# Design review: a minibinder for a putative restriction endonuclease domain

The target is a putative restriction endonuclease domain-containing protein, and the sequence shown may be one domain of it.

Target sequence: MSITKHVPISVDEYLAEELVSDVKHEYLGGYAYAMAGATNVHNRVAANLLGVLHAQLRGKPCEPFNSDTKVRIEQAAYPRFYYPDGMVVCDPNDPEETFQDRPVLIAEVISESTRRTDDGEKRSAYQTIPTLDVYLVLETESPCVTVHRRTSEGFEIELYEGIDAVIPLSTIEAEVPLQDLYERVQFAK

The site combines the target's N-terminal loop, tyrosine-bearing strands and neighbouring loops and helices. The 93-residue binder meets it with an N-terminal loop and two helices.

Starting design: RRRGYIEIPEDADSELTQLVFEYRSFLFDIMEYADEDMREEINDALGELFGLIQSPDEESVEEAEDIFEEAQEELKEMDPELYEEVAEEWERR

Folding the sequences together gives this model.
Amino acid sequence: MSITKHVPISVDEYLAEELVSDVKHEYLGGYAYAMAGATNVHNRVAANLLGVLHAQLRGKPCEPFNSDTKVRIEQAAYPRFYYPDGMVVCDPNDPEETFQDRPVLIAEVISESTRRTDDGEKRSAYQTIPTLDVYLVLETESPCVTVHRRTSEGFEIELYEGIDAVIPLSTIEAEVPLQDLYERVQFAK
Amino acid sequence: RRRGYIEIPEDADSELTQLVFEYRSFLFDIMEYADEDMREEINDALGELFGLIQSPDEESVEEAEDIFEEAQEELKEMDPELYEEVAEEWERR
């Protein structure tokens, strides 16, 4: 069988093409990978998170971004660009740039098709960001959030389960009640 | 089509796609510390693996396994210490 070989592209080519692309692409190791569209449940959880954070961060130094904002992560050979489902930045890049370098919070709404990457590749990359304090993994099949929180010893895992739980985000003077995060979300029986 | 752009068909085989992404994760862990020769080997393997997703057949899973095994053998020969360190971490996952 003849296998088609793909050739890597530069960051400048990626960023230029991404400006005019009809679909978003993540960039890893010199290659751009198309992102699939998300379900309504996925997008509802992401929208609820953004709404909660927007309301609580109004008038404060840090600001939230939605899934149309890229995060740039420095790596040895090629930087990585992802589109996290949620992001909070306290020291934003110039407004004319199309990515952020210094998030303090990243959130991903997980699906079965992305679980392995959200739990491995992305988590590892995000945790290399010096400013990152919190990485949230938001489930869509139950009201459950896994929190990876930076400590002096690295990242520690916290689990928040149930509609009555509240995630503290003390470093940005906010909190996320799961009741608000999962508003209008129905779970399978 | 565009060079360096990887499209995953909506009807792509789930088993093949998951396998290729697991292999990608390993190769990227090595890429982090790779010299130019190792990067070329990794890019060759990635191009072949993602080519299978875009034009799959009944043998594509076995072909993906063969491609990855060959890449592992080449990378181990090029830098055995780096390879073993990443491989040990990978097996713990």

No assay stands behind this review: structures and effects on binding are all computed. Each candidate swaps binder residues in the template, the best design so far, and its swaps carry forward only if it becomes the new template.

## 1. S25G

Binder S25, in helix 1, grazes target E121. The predicted outcome for target engagement is essentially no change. Glycine keeps the same marginal contact, suggesting that the hydroxyl contributes little.

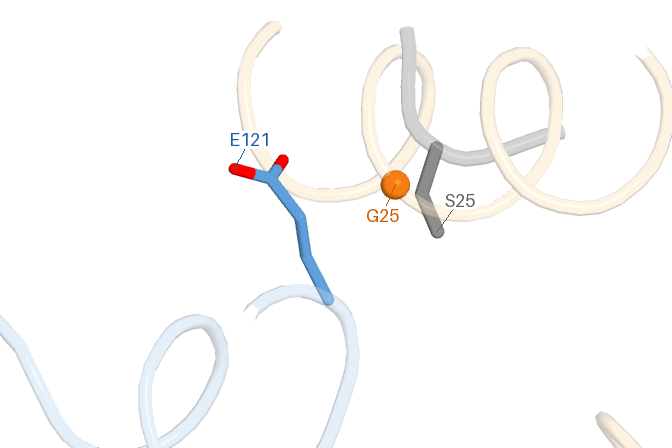
S25G beside target E121, with the old side chain gray, the new one orange and target residues blue. Throughout, dashed lines are the polar contacts of just the one model drawn; the text follows the consensus of the predictions, so the two can differ.

## 2. E7S+G47A

Binder loop residue E7 brushes target H25 and A34; G47, in helix 2, skims target I3 through H6 and Y31. Against the template, the variant ties on predicted affinity. S7 still brushes target A34, and A47 target I3 and H6. Packing gains and losses elsewhere may cancel.

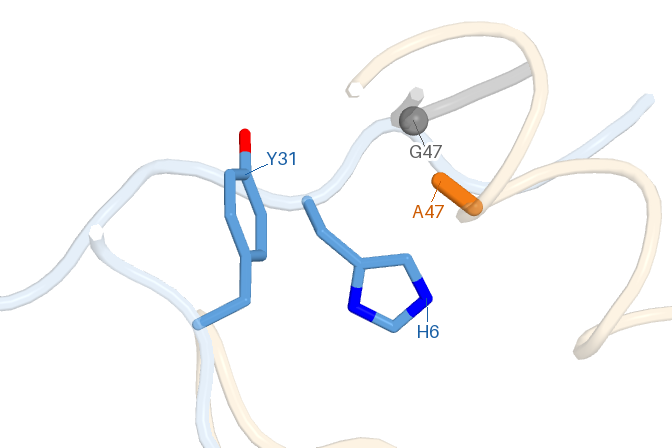
G47A with target H6 and Y31.

## 3. E22D

In helix 1, binder E22 packs against target R116 and forms a salt bridge with it. Carrying E22D, the binder has a stronger modelled interaction and becomes the template. The shorter aspartate holds no steady contact, while binder M31 gains packing against target A77. The contacts do not clearly explain the improvement.

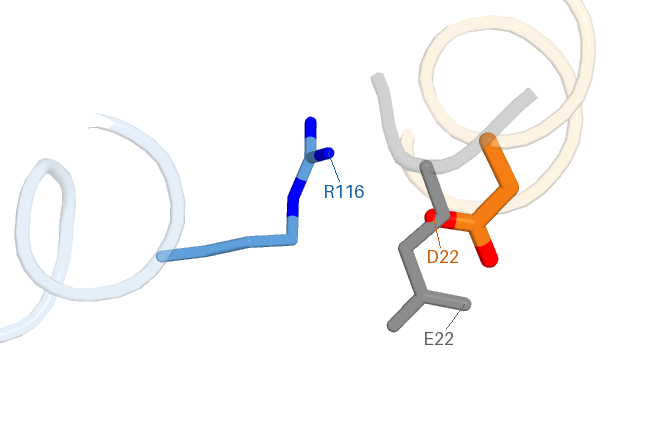
E22D with target R116.

## 4. Y5N

Binder loop residue Y5 rests against target I9, E17, H25 and A32. The predicted outcome for engagement is a loss. No reliable pose emerges, but asparagine is probably too small and polar to replace the ring.

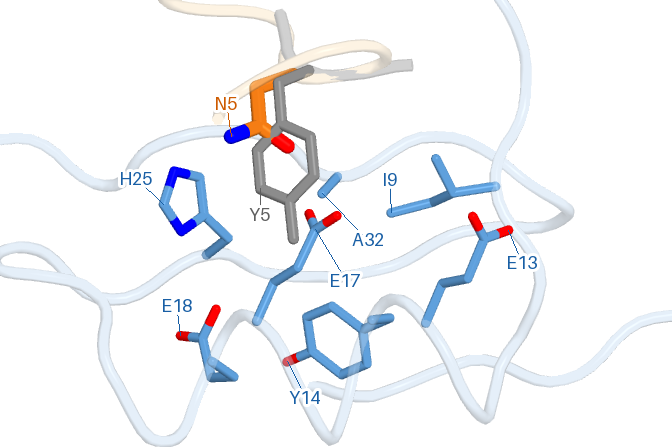
Y5N with target I9, Y14, E17, H25 and A32.

## 5. R2N+S25D

Binder loop residue R2 forms a salt bridge with target E17; S25 has no steady partner. The variant wins on predicted affinity and becomes the template. N2 makes no lasting contact, and D25 sits near the like charge of target E121, so the contacts leave this gain unexplained.

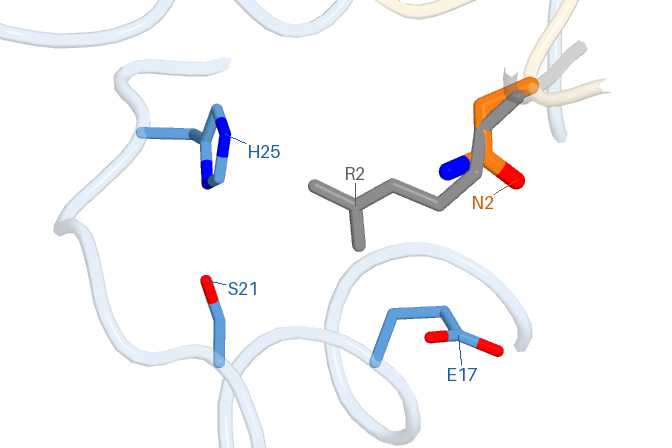
R2N with target E17, S21 and H25.

## 6. Y5N

In the current template, binder Y5 lies against target I9, H25 and A32. With Y5N, the modelled interaction is far weaker. N5 only grazes its target neighbours, and the binder helices lose packing against target Q75 and A77. Despite new backbone hydrogen bonds nearby, the loop seems to need the ring as an anchor.

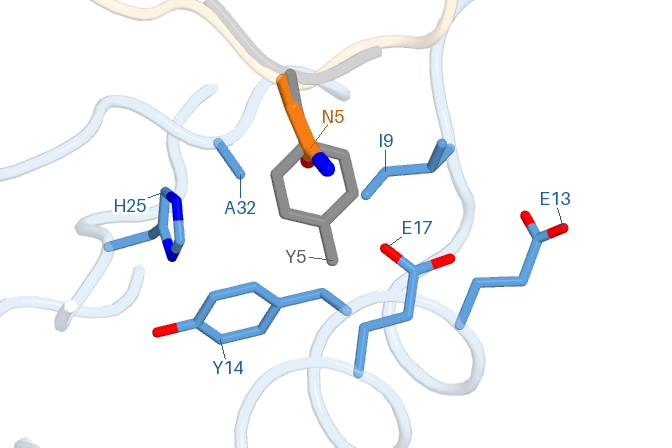
Y5N with target I9, E17, H25 and A32.

## 7. E32F

Binder E32, in helix 1, touches target Q75 and hydrogen-bonds to the backbone of target A76. The predicted result is a large loss of engagement. The pose is uncertain, but phenylalanine's inability to make that hydrogen bond is a plausible cause.

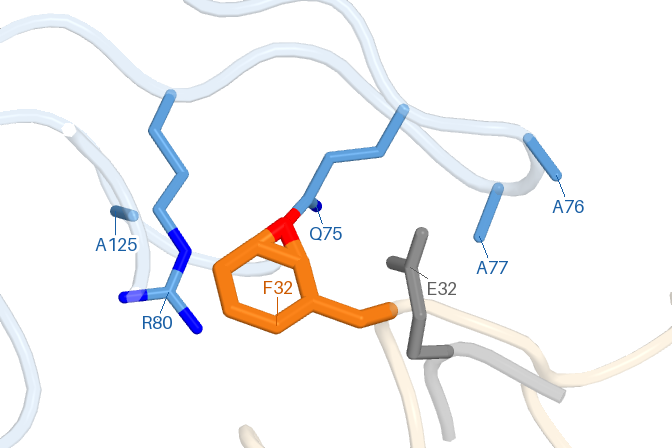
E32F with target Q75, A76, A77 and R80.

## 8. Q54N

Binder Q54, in helix 2, leans on target H6. Against the template, Q54N ties on computed affinity. The shorter amide hydrogen-bonds to the same histidine, apparently an even trade.

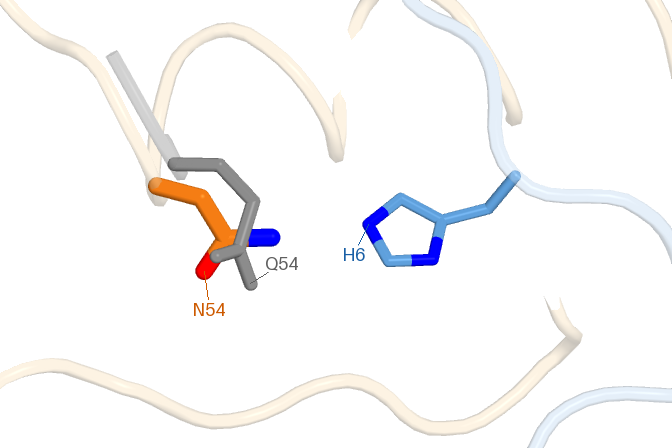
Q54N with target H6.

## 9. G4L+E48V

Binder loop residue G4 makes backbone hydrogen bonds with target V7 and A32; E48, in helix 2, brushes target T4 and K5. With both swaps, the predicted interaction is weaker. L4 packs against target I9 but loses both bonds, while V48 remains peripheral. Disrupted backbone pairing is the likelier cause, though neither swap is isolated.

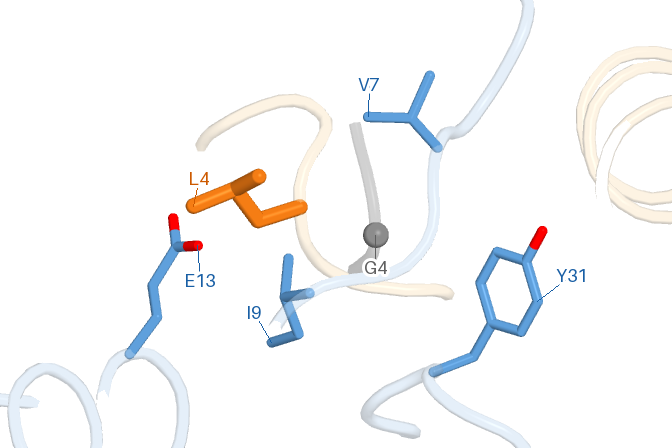
G4L with target V7, I9, E13 and Y31.

## 10. N43L+I53L

In helix 2, binder N43 lightly touches target P8, G29, Y31 and Y78, while I53 has no steady contact. The predicted outcome is improved engagement, and both swaps enter the template. L43 packs against target Y78, L53 remains unengaged, and binder N2 settles against target T4, H6 and V7. Leucine plausibly suits the aromatic patch, although the credit cannot be divided.

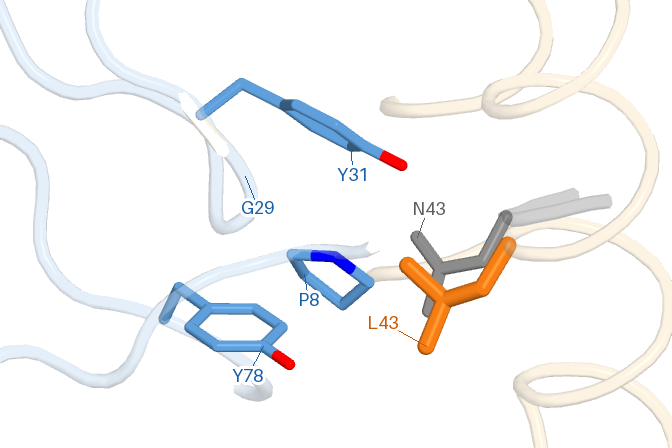
N43L with target P8, G29, Y31 and Y78.

## 11. L46M+G47H

In helix 2, binder L46 grazes target Y31, and G47 shares a backbone hydrogen bond with target H6. The variant loses heavily on predicted affinity. It has no dependable pose. Histidine may crowd a spot that accepted alanine, but methionine could also contribute.

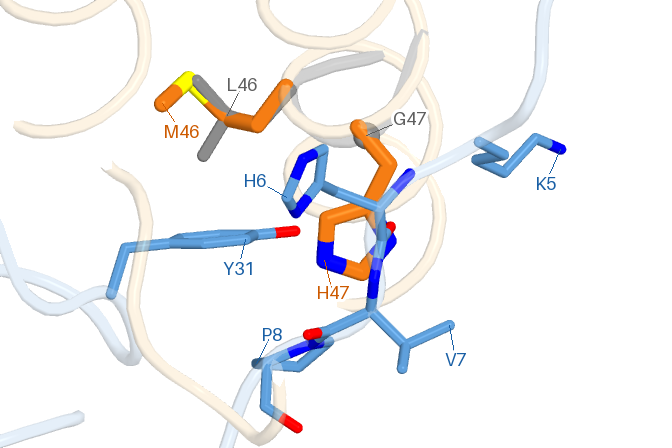
L46M+G47H laid onto the template's pose, with target K5, H6, V7, P8 and Y31.

## 12. F28I

Binder F28, in helix 1, covers target L28 and G29. Carrying F28I, the binder forms a stronger predicted interaction and becomes the template. Isoleucine keeps both contacts, binder I6 gains a backbone hydrogen bond with target A34, and binder D25 and M31 gain packing against target E121 and Y78, respectively. The smaller hydrophobe may let the binder seat more closely.

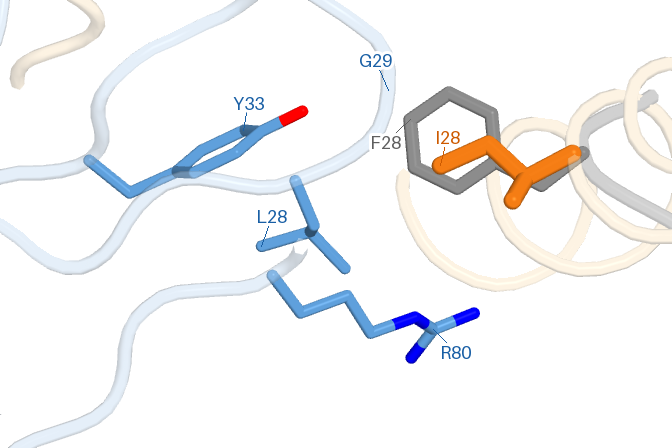
F28I with target L28, G29, Y33 and R80.

## 13. R24H

Binder R24, in helix 1, lies across target L28 and Y33, near the like charge of target R116. The computed outcome is a large loss of engagement. H24 hydrogen-bonds to the backbone of target L28 and packs against target L28 and Y31, but the pose shifts and the binder loop loses backbone bonds to target V7 and A34. Arginine's reach probably helps orient the binder.

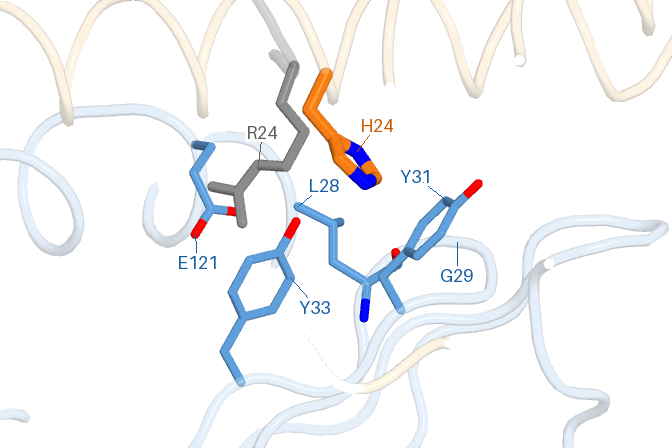
R24H with target L28, Y31 and Y33.

## 14. R24I+I28E

Binder R24 spans target L28 and Y33, and binder I28 covers target L28 and G29. The variant loses by a wide margin on predicted affinity. I24 reaches only target L28. E28 keeps that contact, hydrogen-bonds to target G29 and forms a salt bridge with target R80. These polar gains apparently cannot replace the lost packing, though either swap could be responsible.

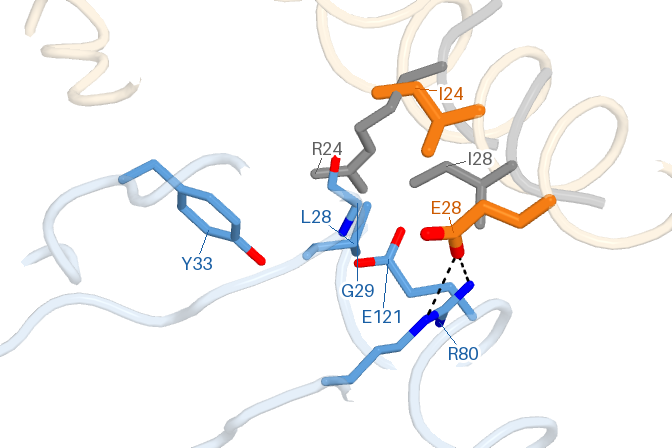
R24I+I28E with target L28, G29, Y33 and R80.

## 15. M31F

Binder M31, in helix 1, nestles among target G29, A77 and Y78. With M31F, the modelled interaction is weaker than the template's. The ring misses target A77, and neighbouring binder E32 loses hydrogen bonds to target Q75 and A76. Flexible methionine probably fits this loop better.

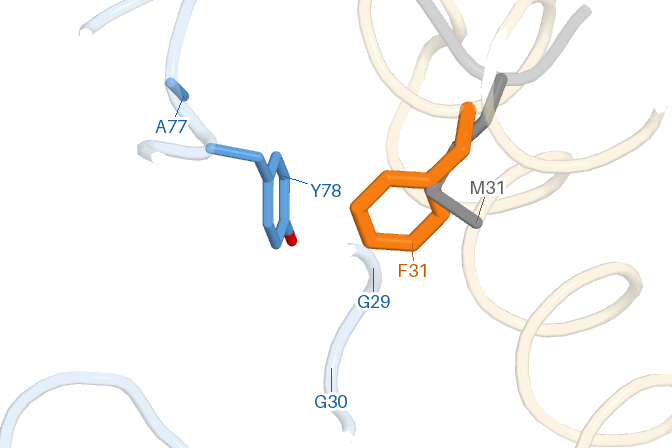
M31F with target G29, A77 and Y78.

## 16. R39Y+L46D

In helix 2, binder R39 rests on target A77 and binder L46 on target Y31. The predicted effect on engagement is a large loss. No trustworthy pose is available. Burying aspartate against an aromatic ring could be costly, as could the new tyrosine's bulk.

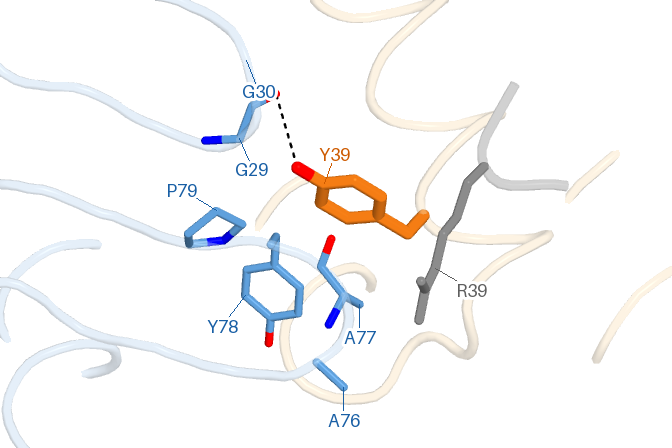
R39Y with target A76, A77 and Y78.

## 17. R1E+E48L

The binder's terminal R1 brushes target H6, and its E48 packs against target K5. The variant wins on predicted affinity and becomes the template. E1 packs against target V7, L48 keeps target K5, and binder Y5 gains a hydrogen bond to target E17. A better-seated loop may explain this, but neither swap is tested alone.

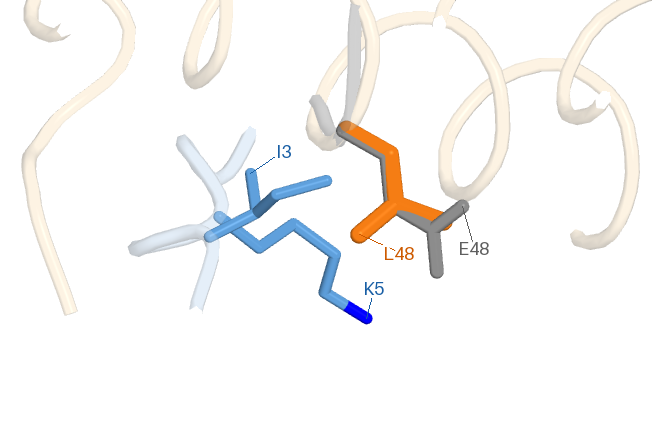
E48L with target I3 and K5.

## 18. D44Y

Binder D44, in helix 2, forms a salt bridge with target K5. With D44Y, the predicted interaction roughly matches the template's. Tyrosine packs against the lysine while binder E1 takes over the salt bridge, which may compensate.

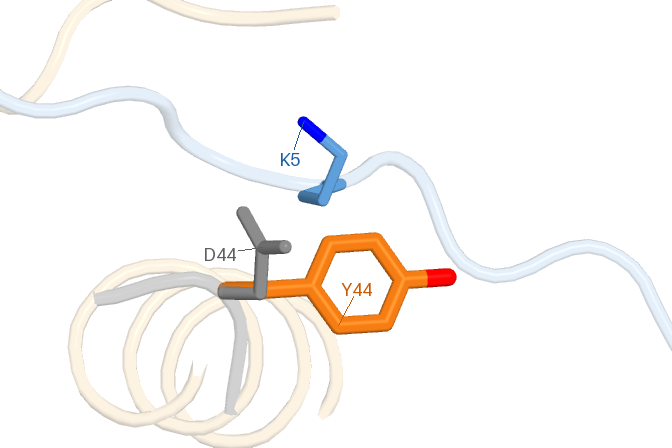
D44Y with target K5.

## The final design

The best design is candidate 17, which carries R1E+R2N+E22D+S25D+F28I+N43L+E48L+I53L. It is predicted to bind far better than the start, through a confidently modelled interface.

Final sequence: ENRGYIEIPEDADSELTQLVFDYRDFLIDIMEYADEDMREEILDALGLLFGLLQSPDEESVEEAEDIFEEAQEELKEMDPELYEEVAEEWERR

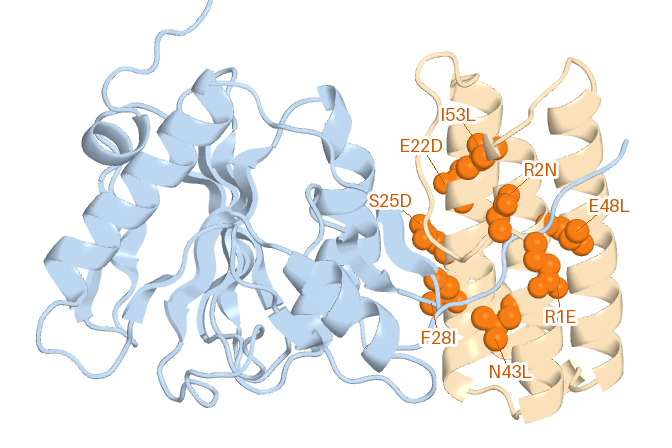
The final complex, with the target pale blue, the binder pale orange and side chains that differ from the start as orange spheres.

## What this target wants

The predictions favor a binder loop that pairs its backbone with target V7, A32 and A34, with glycine at position 4 and a tyrosine at 5 against target I9 and H25.

On helix 1, they favor long-reaching R24 across target L28 and Y33, compact hydrophobic I28, flexible M31, and E32 hydrogen-bonding to the target backbone around A76. On helix 2, with less certainty because these swaps come in pairs, they favor leucines at 43, 46 and 48 against target Y78, Y31 and K5, and a small residue at 47.

The predictions argue against asparagine at binder position 5, shorter side chains at 24, phenylalanine at 31 or 32, and probably bulk at 4 or 47 and charge at 28 or 46. Salt bridges are a poor guide here: those at binder positions 2 and 22 disappear in candidates with better predicted binding.